# Editing an antibody Fv against a plasmid stabilization system protein

The target is a plasmid stabilization system protein from the Chryseobacterium group.

Target sequence: MKITISETARISLEEIIDFLQAKWTAKEIAILQTDIRKFRQTMIDDILKHQSLEKFPNIKFTFIGKKQIKLFYEIKTDEIVIKLFWHCKKDPLQLKYLLNKYYKKSEV

Starting Fv, numbered sequentially along each chain: VH: QITLKESGPTLVKPTQTLTLTCTVSGFSLTSLQVNWIRQPPGKALEWLGVIRPNDEKFYNAAFMSRLTITKDNSKNQVVLTMNNMDPVDTATYYCARPGSPGSLSSLDYWGQGTLVTVSS VL: DIQMTQSPSSLSASVGDRVTITCKASQDIPALTAWYQQKPGKAPKLLIYDFNWDNTGVPDRFSGSGYGTDFTFTISSLQPEDIATYFCQQYYRHRKTFGQGTKLEIK

Computed backbone of the complex, before any changes:
């Protein structure tokens, strides 16, 4: 199972790390980096236990970075695609807008 | 396609002010930072500074007193100004940006570099 | 600014050898580091950066690791085209610092 990352996810991660460099210690940022490495090593069965979004049932999420960051991802046939990183203190209406804009359901 | 190109090559005399322009294409200066780096002949890379999309600037402490980075978003230009040039400032000067997506300020796209010679 | 002390300054090895280059940071940093390859007369090329996302066009023989102050770059099986100077870089808190470089030669 290959784990890949979307362009939107890369940009959102960069923005989060940029923000955190002013707020978190080097150790706390290293914990986030470790959590992402652990996610990439997670067995597929453990990933399937994560919550799905109500409006986007093909997208699941988990918490990383001291439970302050949501990692959104999609499971496809031969890969897991990381779709978005989101800081939990940001406006949840903005999250809904972003998910609607980029990941609107196109499946029948 | 993403490109960065430094102006020059340039010859300056000691004590004069260096001005270099990096012209960018394929991305917006409102979206991505641009860094300046130099390399004296046969020596290590030296990071000079960065200008970010929101116009925030960070400089290498060793050059901070004589270094200014500005930009013009509409002209796709980033300008390095360095005062009081000395022969030890002779180097190839590069502009560079991080890769996007997934880059966390590592430098993925570089200009070809421009030689700046400082001599009497 | 954070200093990056790179060693060795030069290295000679045979094709197929495992090559290791190290950088030591002057303080604890997160793994916001990168490794560059530079051939004569060319701009540096980014090989490895944090999170180790698969970079298109970078051979699998190149890898990076490290935490705190100690960072390592490895070529698992040296190839003739790997003749170059290699630089480490940190980019913690918007400021960047390069190591002094390692000139790699092949016997």
């Amino acid at each position: 199972m290959k784990i890949t990352i979307s362009e939107t996810a890369r940009i959102s991660l960069e923005e989060i790390i940029d923000f955190l460099q002013a707020k978190w210690t080097a150790k706390e940022i290293a914990i986030l980096q470790t959590d992402i490495r652990k996610f990439r090593q997670t067995m597929i069965d453990d990933i399937l236990k994560h919550q799905s979004l109500e409006k986007f049932p093909n997208i699941k999420f988990t918490f990383i970075g001291k439970k302050q960051i949501k990692l959104f991802y999609e499971i496809k046939t031969d890969e897991i695609v990381i779709k978005l990183f989101w800081h939990c203190k940001k406006d949840p209406l903005q999250l809904k807008y972003l998910l609607n804009k980029y990941y609107k359901k196109s499946e029948v | 396609q993403i490109t960065l190109k430094e102006s020059g090559p340039t010859l300056v005399k000691p004590t004069q002010t260096l001005t270099l322009t990096c012209t960018v294409s394929g991305f917006s200066l409102t979206s991505l930072q641009v860094n300046w780096i130099r390399q004296p002949p046969g020596k290590a890379l030296e990071w000079l500074g960065v200008i970010r999309p929101n116009d925030e600037k960070f400089y290498n402490a060793a050059f901070m007193s004589r270094l200014t980075i500005t930009k013009d978003n509409s002209k796709n230009q980033v300008v390095l100004t360095m005062n009081n040039m000395d022969p030890v400032d002779t180097a190839t000067y590069y502009c560079a940006r991080p890769g996007s997506p997934g880059s966390l300020s590592s430098l993925d796209y570089w200009g070809q570099g421009t030689l700046v010679t400082v001599s009497s | 600014d954070i200093q990056m002390t790179q060693s060795p300054s030069s290295l000679s090895a045979s094709v197929g050898d495992r090559v290791t280059i190290t950088c030591k940071a002057s303080q604890d940093i997160p793994a916001l580091t990168a490794w560059y390859q530079q051939k004569p007369g060319k701009a540096p090329k980014l090989l490895i950066y944090d999170f180790n996302w698969d970079n298109t066009g970078v051979p699998d023989r190149f890898s990076g690791s490290g935490y705190g102050t100690d960072f390592t770059f490895t070529i698992s099986s040296l190839q003739p085209e790997d003749i170059a100077t290699y630089f480490c870089q940190q980019y913690y808190r918007h400021r960047k610092t390069f190591g002094q470089g390692t000139k790699l030669e092949i016997k």

All structures and effects on binding are computed rather than measured, so they may be mistaken.

## Light W53Q

Q: What happens when light Trp53, in CDR-L2, becomes glutamine?

A: The edit is expected to reduce affinity sharply. In the starting design, the tryptophan rests against target Ile5, Ile36, Arg40 and Ile82, whereas the variant cannot be placed reliably on the target. A smaller, polar amide probably makes a poor cover for this largely hydrophobic patch.

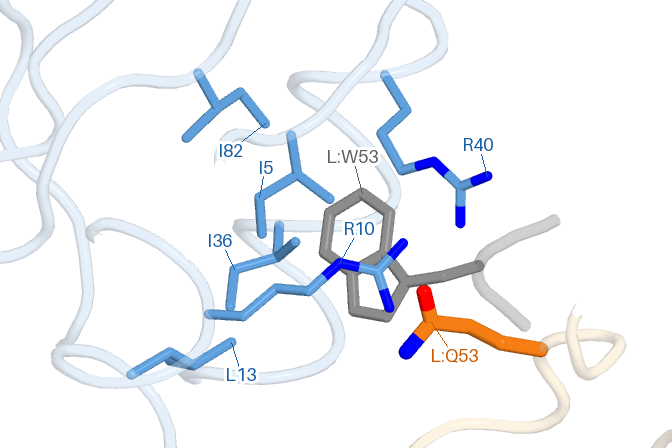
Light W53Q is overlaid on the earlier pose, with the old side chain gray, the new one orange and target residues, including Ile5, Ile36, Arg40 and Ile82, blue. In every panel, a dashed line is a polar contact in that particular model; the description keeps to bonds found in a majority of the models.

## Heavy S100L/light P30W

Q: How do leucine at heavy 100 in CDR-H3 and tryptophan at light 30 in CDR-L1 fare together?

A: They bring a large predicted loss. Heavy Ser100 only grazes target Ile11, while light Pro30 lies against target Ala26 and Ile29. The variant has no dependable binding geometry. Added bulk or the loss of proline's rigidity could be responsible, but the two edits cannot be separated.

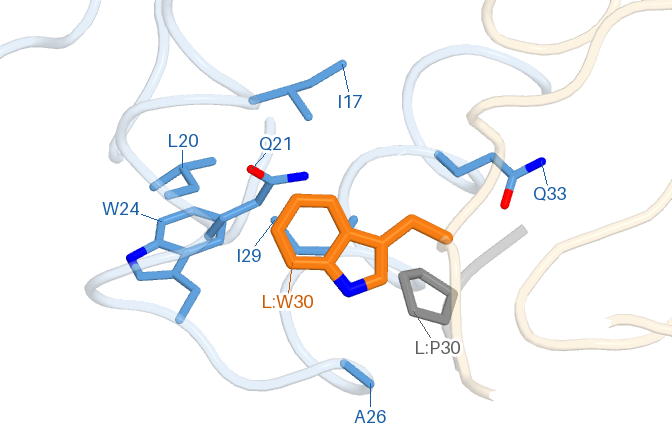
Light P30W is shown with target residues including Trp24, Ala26 and Ile29.

## Heavy P101D/light Y92M

Q: What follows from aspartate at heavy 101 in CDR-H3 and methionine at light 92 in CDR-L3?

A: The predicted effect is strongly negative. Heavy Pro101 originally touches target Ile11, and light Tyr92 leans on target Ala26 while hydrogen bonding to its backbone. No convincing complex emerges after the edits. Methionine lacks tyrosine's hydroxyl and aspartate brings charge to a nonpolar contact, so either may contribute.

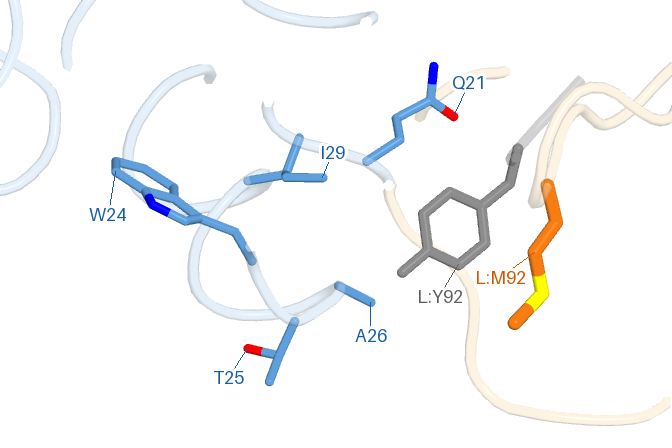
Light Y92M is overlaid on the earlier pose near target Gln21, Trp24 and Ala26.

## Light D50K

Q: What does reversing the charge of light Asp50, in CDR-L2, do?

A: It is predicted to diminish binding greatly. The aspartate only brushes target Gln33, and with lysine the Fv's placement becomes uncertain. So faint a contact does not explain the result, although a long, positive side chain may be hard to accommodate here.

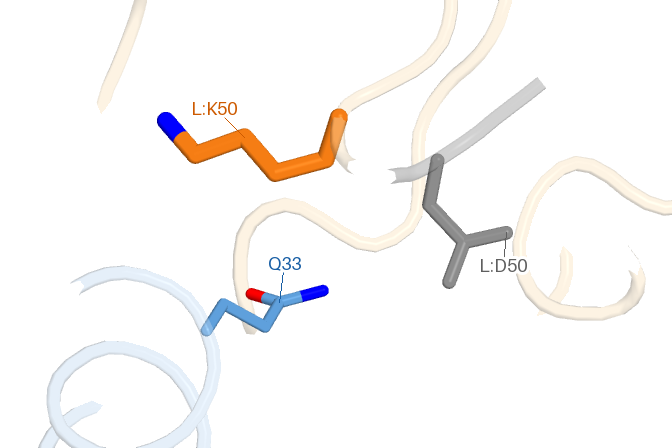
Light D50K appears beside target Gln33.

## Light F51Y

Q: What comes of adding a hydroxyl to light Phe51 in CDR-L2?

A: Predicted affinity is about the same, and the starting Fv remains the best design so far. Both rings contact target Leu13 and Gln33, but tyrosine adds a hydrogen bond to Gln33 and loses touch with Ile36.

Elsewhere, heavy Ser100 gains a hydrogen bond to target Arg10, light Tyr92 meets target Gln21, and heavy Leu104 exchanges target Glu14 for Asp18. These changes appear to balance out.

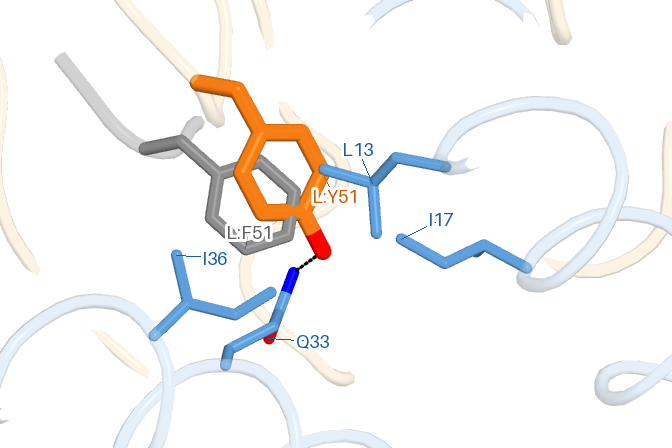
Light F51Y is drawn among target Leu13, Ile17, Gln33 and Ile36.

## Heavy P101N/light P30W

Q: What if heavy Pro101 in CDR-H3 becomes asparagine and light Pro30 in CDR-L1 becomes tryptophan?

A: The modelled interface deteriorates. The heavy proline meets target Ile11 and the light one meets target Ala26 and Ile29, but their replacements cannot be located with confidence. Proline restrains the backbone, so either edit might disturb loop shape as well as packing.

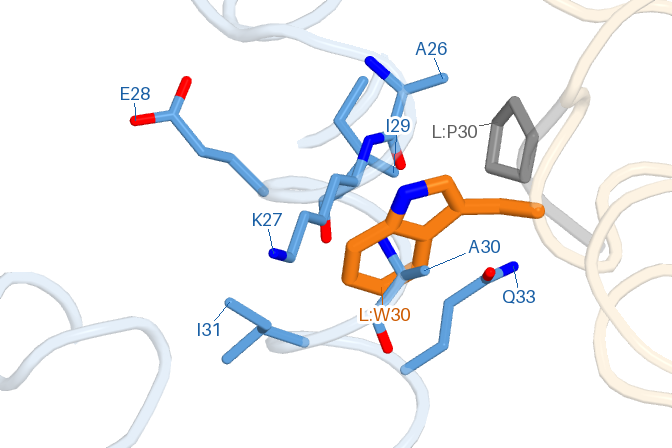
Light P30W is overlaid on the earlier pose near target Ala26, Ile29 and Ala30.

## Light Y49I/Y92D

Q: How does the Fv respond to isoleucine at light framework position 49 and aspartate at light 92 in CDR-L3?

A: A large loss is predicted. Light Tyr49 hydrogen bonds to target Arg10, and light Tyr92 both touches target Ala26 and bonds to its backbone. The variant finds no reliable orientation. Losing either tyrosine's reach could matter, and neither edit is tested alone.

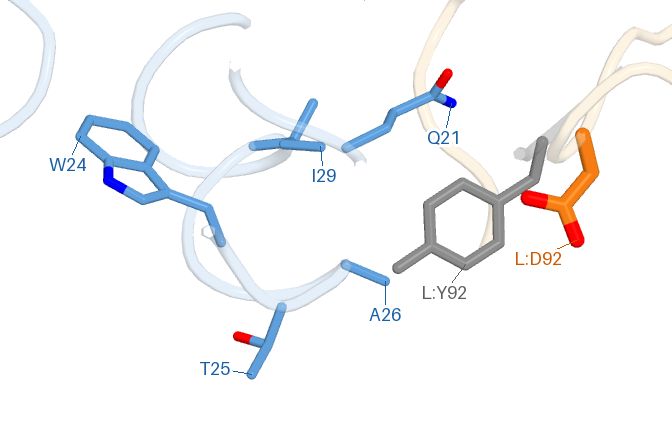
Light Y92D is shown with target residues including Gln21, Trp24 and Ala26.

## Heavy R52Y

Q: What is the effect of tyrosine in place of heavy Arg52 in CDR-H2?

A: Affinity is expected to fall steeply, so the starting Fv is still the best design so far. The arginine forms a salt bridge with target Asp18, and the variant yields no trustworthy arrangement. Neutral tyrosine cannot reproduce that charge pair, which may explain the loss.

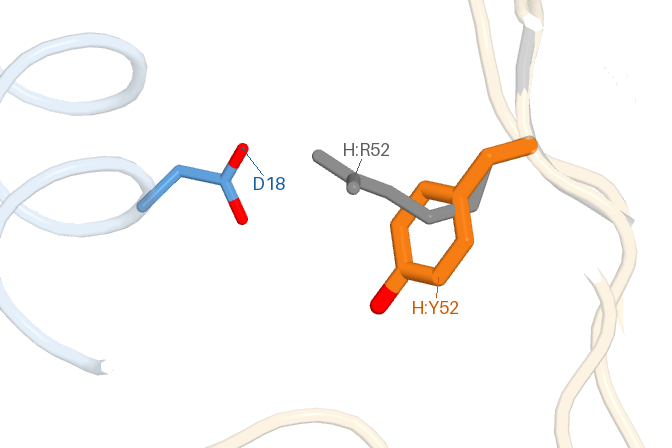
Heavy R52Y is overlaid on the earlier pose beside target Asp18.

## Heavy G99F

Q: What happens when heavy Gly99, in CDR-H3, becomes phenylalanine?

A: The edit is predicted to boost binding greatly, and this variant becomes the best design so far. Glycine has no consistent contact, whereas the new ring lies against target Glu7, Arg10 and Ile11. It probably fills unused space along the helix, where even charged residues offer nonpolar stretches of side chain.

The polar contacts also rearrange. Heavy Ser103 gains a backbone hydrogen bond to target Asp18, and heavy Ser106 bonds to target Arg10. The salt bridge from heavy Arg52 and the hydrogen bond from light Tyr49 disappear, so neither seems indispensable in this setting.

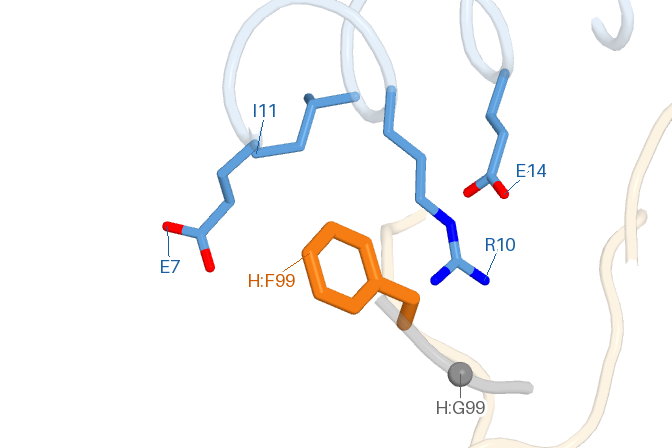
Heavy G99F is drawn with target Glu7, Arg10, Ile11 and Glu14.

## Light A31G

Q: With heavy G99F carried forward, what does removing the methyl group of light Ala31 in CDR-L1 do?

A: The predicted effect is neutral, and alanine stays. Both residues hydrogen bond to target Gln33 through their backbone, which is presumably why the methyl group matters little.

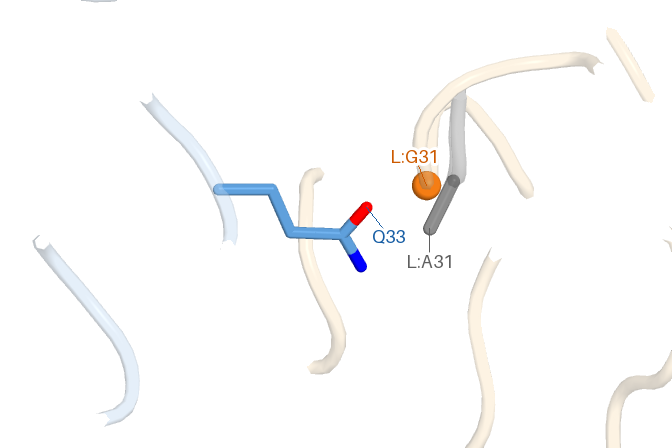
Light A31G appears next to target Gln33.

## Heavy F99Y/light D50A

Q: How do tyrosine at heavy 99 in CDR-H3 and alanine at light 50 in CDR-L2 fare together?

A: Expected affinity hardly moves, and neither edit is kept. Tyrosine preserves the ring's contacts with target Glu7, Arg10 and Ile11. Alanine gives up the aspartate's packing against target Glu14, but also removes a close approach of two negative charges. Light Tyr92 gains a backbone hydrogen bond to target Gln21. The edits may each be neutral, or they may offset one another.

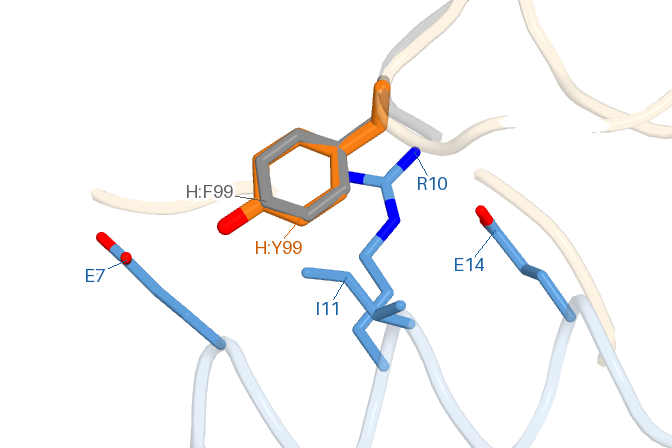
Heavy F99Y is shown alongside target Glu7, Arg10, Ile11 and Glu14.

## Heavy S100Y

Q: What follows from replacing heavy Ser100, in CDR-H3, with tyrosine?

A: The result is a predicted loss. Serine now touches target Ile11 and hydrogen bonds to target Glu14. Tyrosine spreads over target Glu7, Arg10 and Ile11 but lacks that bond, and heavy Ser103 loses its hydrogen bonds to target Asp18. A second ring on the patch already covered by heavy Phe99 apparently does not repay the polar contacts it costs.

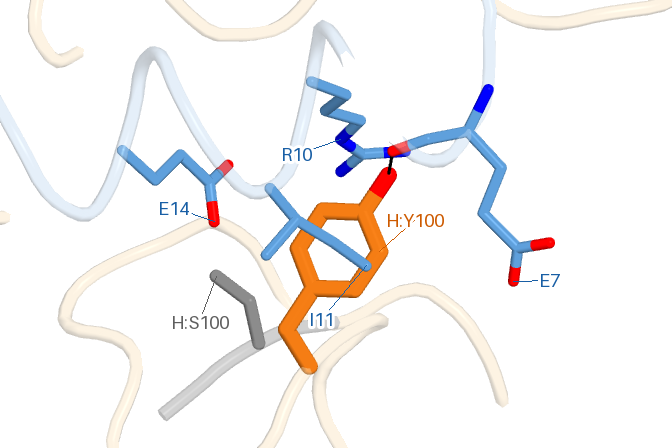
Heavy S100Y is pictured with target Glu7, Arg10, Ile11 and Glu14.

## Light W53V

Q: What if light Trp53, in CDR-L2, becomes valine?

A: The modelled interface deteriorates severely. In the best design so far, tryptophan spans target Thr4, Ile5, Ile36, Arg40 and Ile82. Valine retains only Ile5. Although hydrophobic, it is short and branches close to the backbone, so it probably cannot reach across the patch.

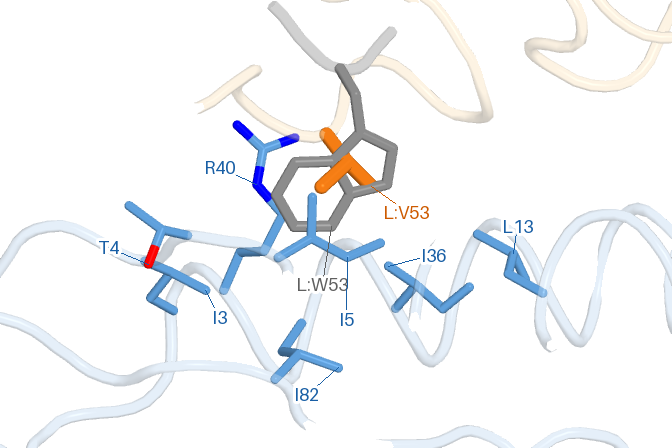
Light W53V is drawn with target residues including Thr4, Ile5, Ile36, Arg40 and Ile82.

## Heavy S105K/light F51L

Q: What comes of lysine at heavy 105 in CDR-H3 together with leucine at light 51 in CDR-L2?

A: The pair is expected to reduce affinity greatly. Heavy Ser105 only skims target Glu14, but light Phe51 nestles among target Leu13, Ile17, Ile29, Leu32, Gln33 and Ile36. How the variant would sit is unresolved. Leucine may underfill that hydrophobic site, or lysine may crowd its surroundings despite the nearby negative charge.

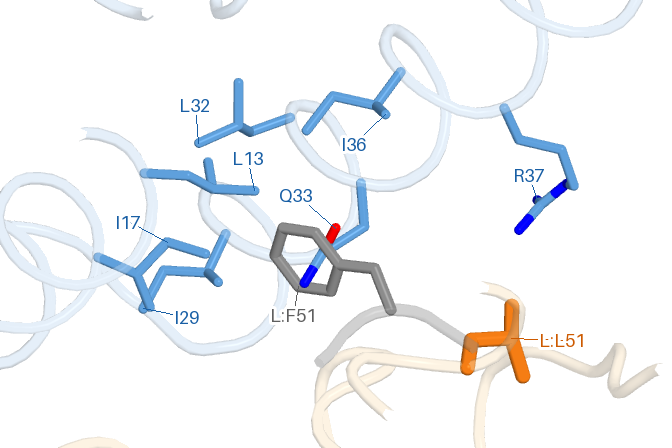
Light F51L appears among target residues including Leu13, Ile17, Leu32 and Ile36.

## Light W53L

Q: How does leucine compare with tryptophan at light 53 in CDR-L2?

A: Predicted binding is essentially unchanged, and tryptophan is retained. Its broad contact with target Thr4, Ile5, Ile36, Arg40 and Ile82 gives way to glancing contacts with target Ile5, Leu13 and Arg40. These do not account for the tolerance. Leucine reaches farther than valine and is less polar than glutamine, so it may still shield enough of the patch.

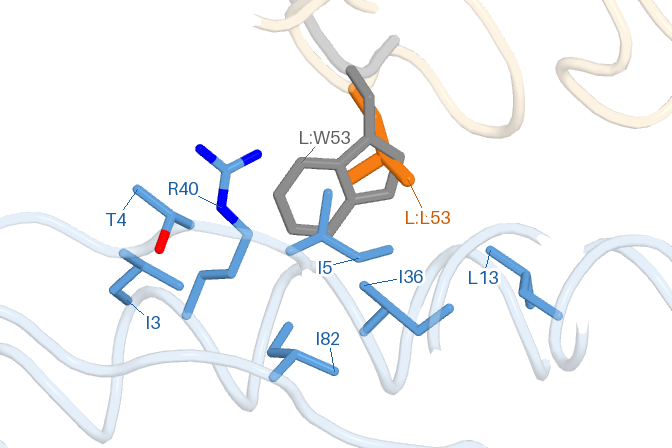
Light W53L is shown with target residues including Ile5, Leu13, Ile36 and Arg40.

## Heavy G102S/light D54E

Q: What do serine at heavy 102 in CDR-H3 and glutamate at light 54 in CDR-L2 do together?

A: They give a predicted gain, and both join heavy G99F in the best design so far. Heavy Gly102 scarcely meets target Asp18, whereas serine rests on target Glu14 and hydrogen bonds to its backbone. Light Asp54 has no lasting contact, but glutamate, one methylene longer, forms a salt bridge with target Arg40.

Heavy Ser100 loses its contact with target Ile11. The new polar interactions plausibly outweigh this, although the share of each edit is unknown.

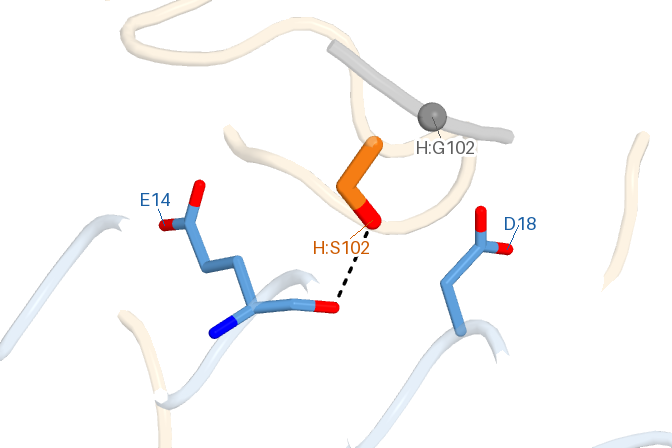
Heavy G102S is drawn beside target Glu14 and Asp18.

## Light A31I

Q: What happens when light Ala31, in CDR-L1, becomes isoleucine?

A: The predicted effect is negative, and the edit is dropped. Isoleucine keeps the backbone hydrogen bond to target Gln33 and adds packing against target Ile17, Leu32 and Gln33. Light Tyr92 also gains contact and a backbone hydrogen bond with target Gln21.

However, heavy Ser102 and Ser103 lose their hydrogen bonds to target Glu14 and Asp18, respectively, and light Asp50 loses a salt bridge with target Arg10. The extra bulk may shift the Fv enough to disrupt these polar contacts.

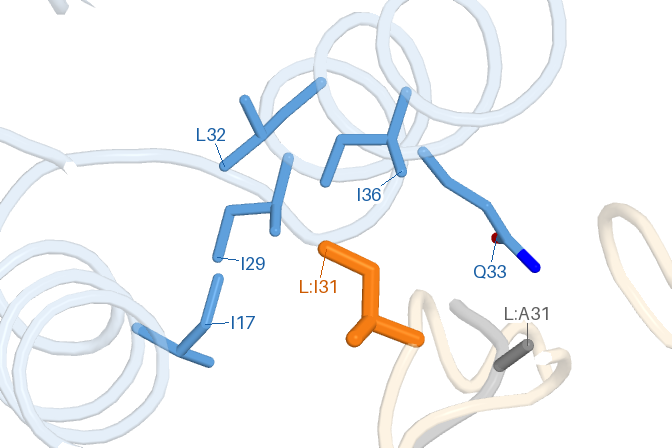
Light A31I is pictured with target Ile17, Ile29, Leu32, Gln33 and Ile36.

## Heavy G99F/heavy G102S/light D54E

The best design overall carries these three edits and is expected to bind far more strongly than the starting Fv. Its interface is modelled with moderate confidence.

Final sequence: VH: QITLKESGPTLVKPTQTLTLTCTVSGFSLTSLQVNWIRQPPGKALEWLGVIRPNDEKFYNAAFMSRLTITKDNSKNQVVLTMNNMDPVDTATYYCARPFSPSSLSSLDYWGQGTLVTVSS VL: DIQMTQSPSSLSASVGDRVTITCKASQDIPALTAWYQQKPGKAPKLLIYDFNWENTGVPDRFSGSGYGTDFTFTISSLQPEDIATYFCQQYYRHRKTFGQGTKLEIK

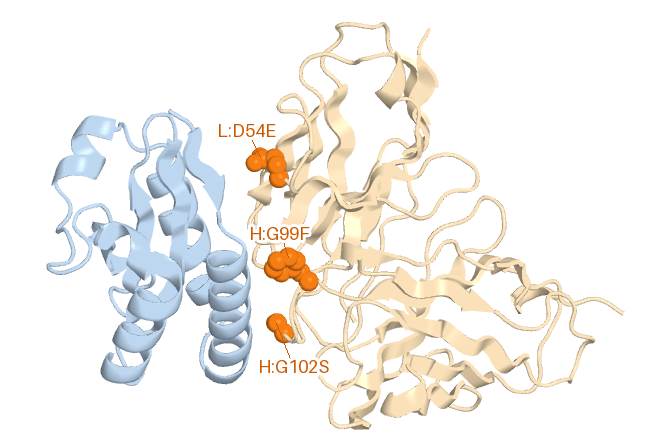
The whole complex shows the target in pale blue and the Fv in pale orange, with the side chains of heavy G99F/heavy G102S/light D54E as orange spheres.

## What this target wants from a binder

The predictions favor nonpolar cover at three sites. Heavy 99 suits an aromatic ring against target Glu7, Arg10 and Ile11. Light 51 suits phenylalanine against the patch around target Leu13, with tyrosine comparable in the starting Fv. Light 53 suits tryptophan or leucine near target Ile5, but neither valine nor glutamine.

Around these sites, the models favor small hydrogen-bonding side chains in CDR-H3, where heavy serines 100, 102, 103, 105 and 106 engage target Arg10, Glu14 and Asp18. Acidic residues complement the target's arginines: light Glu54 pairs with Arg40, and light Asp50 and heavy Asp108 pair with Arg10.

The predictions argue against tyrosine at heavy 100, isoleucine at light 31 and lysine at light 50, and against tyrosine at heavy 52 while its arginine pairs with target Asp18. They also favor keeping light Pro30, light Tyr92 and heavy Pro101, though that evidence comes only from paired edits. Added bulk looks most useful where it fills open space and leaves the target's charged residues with partners.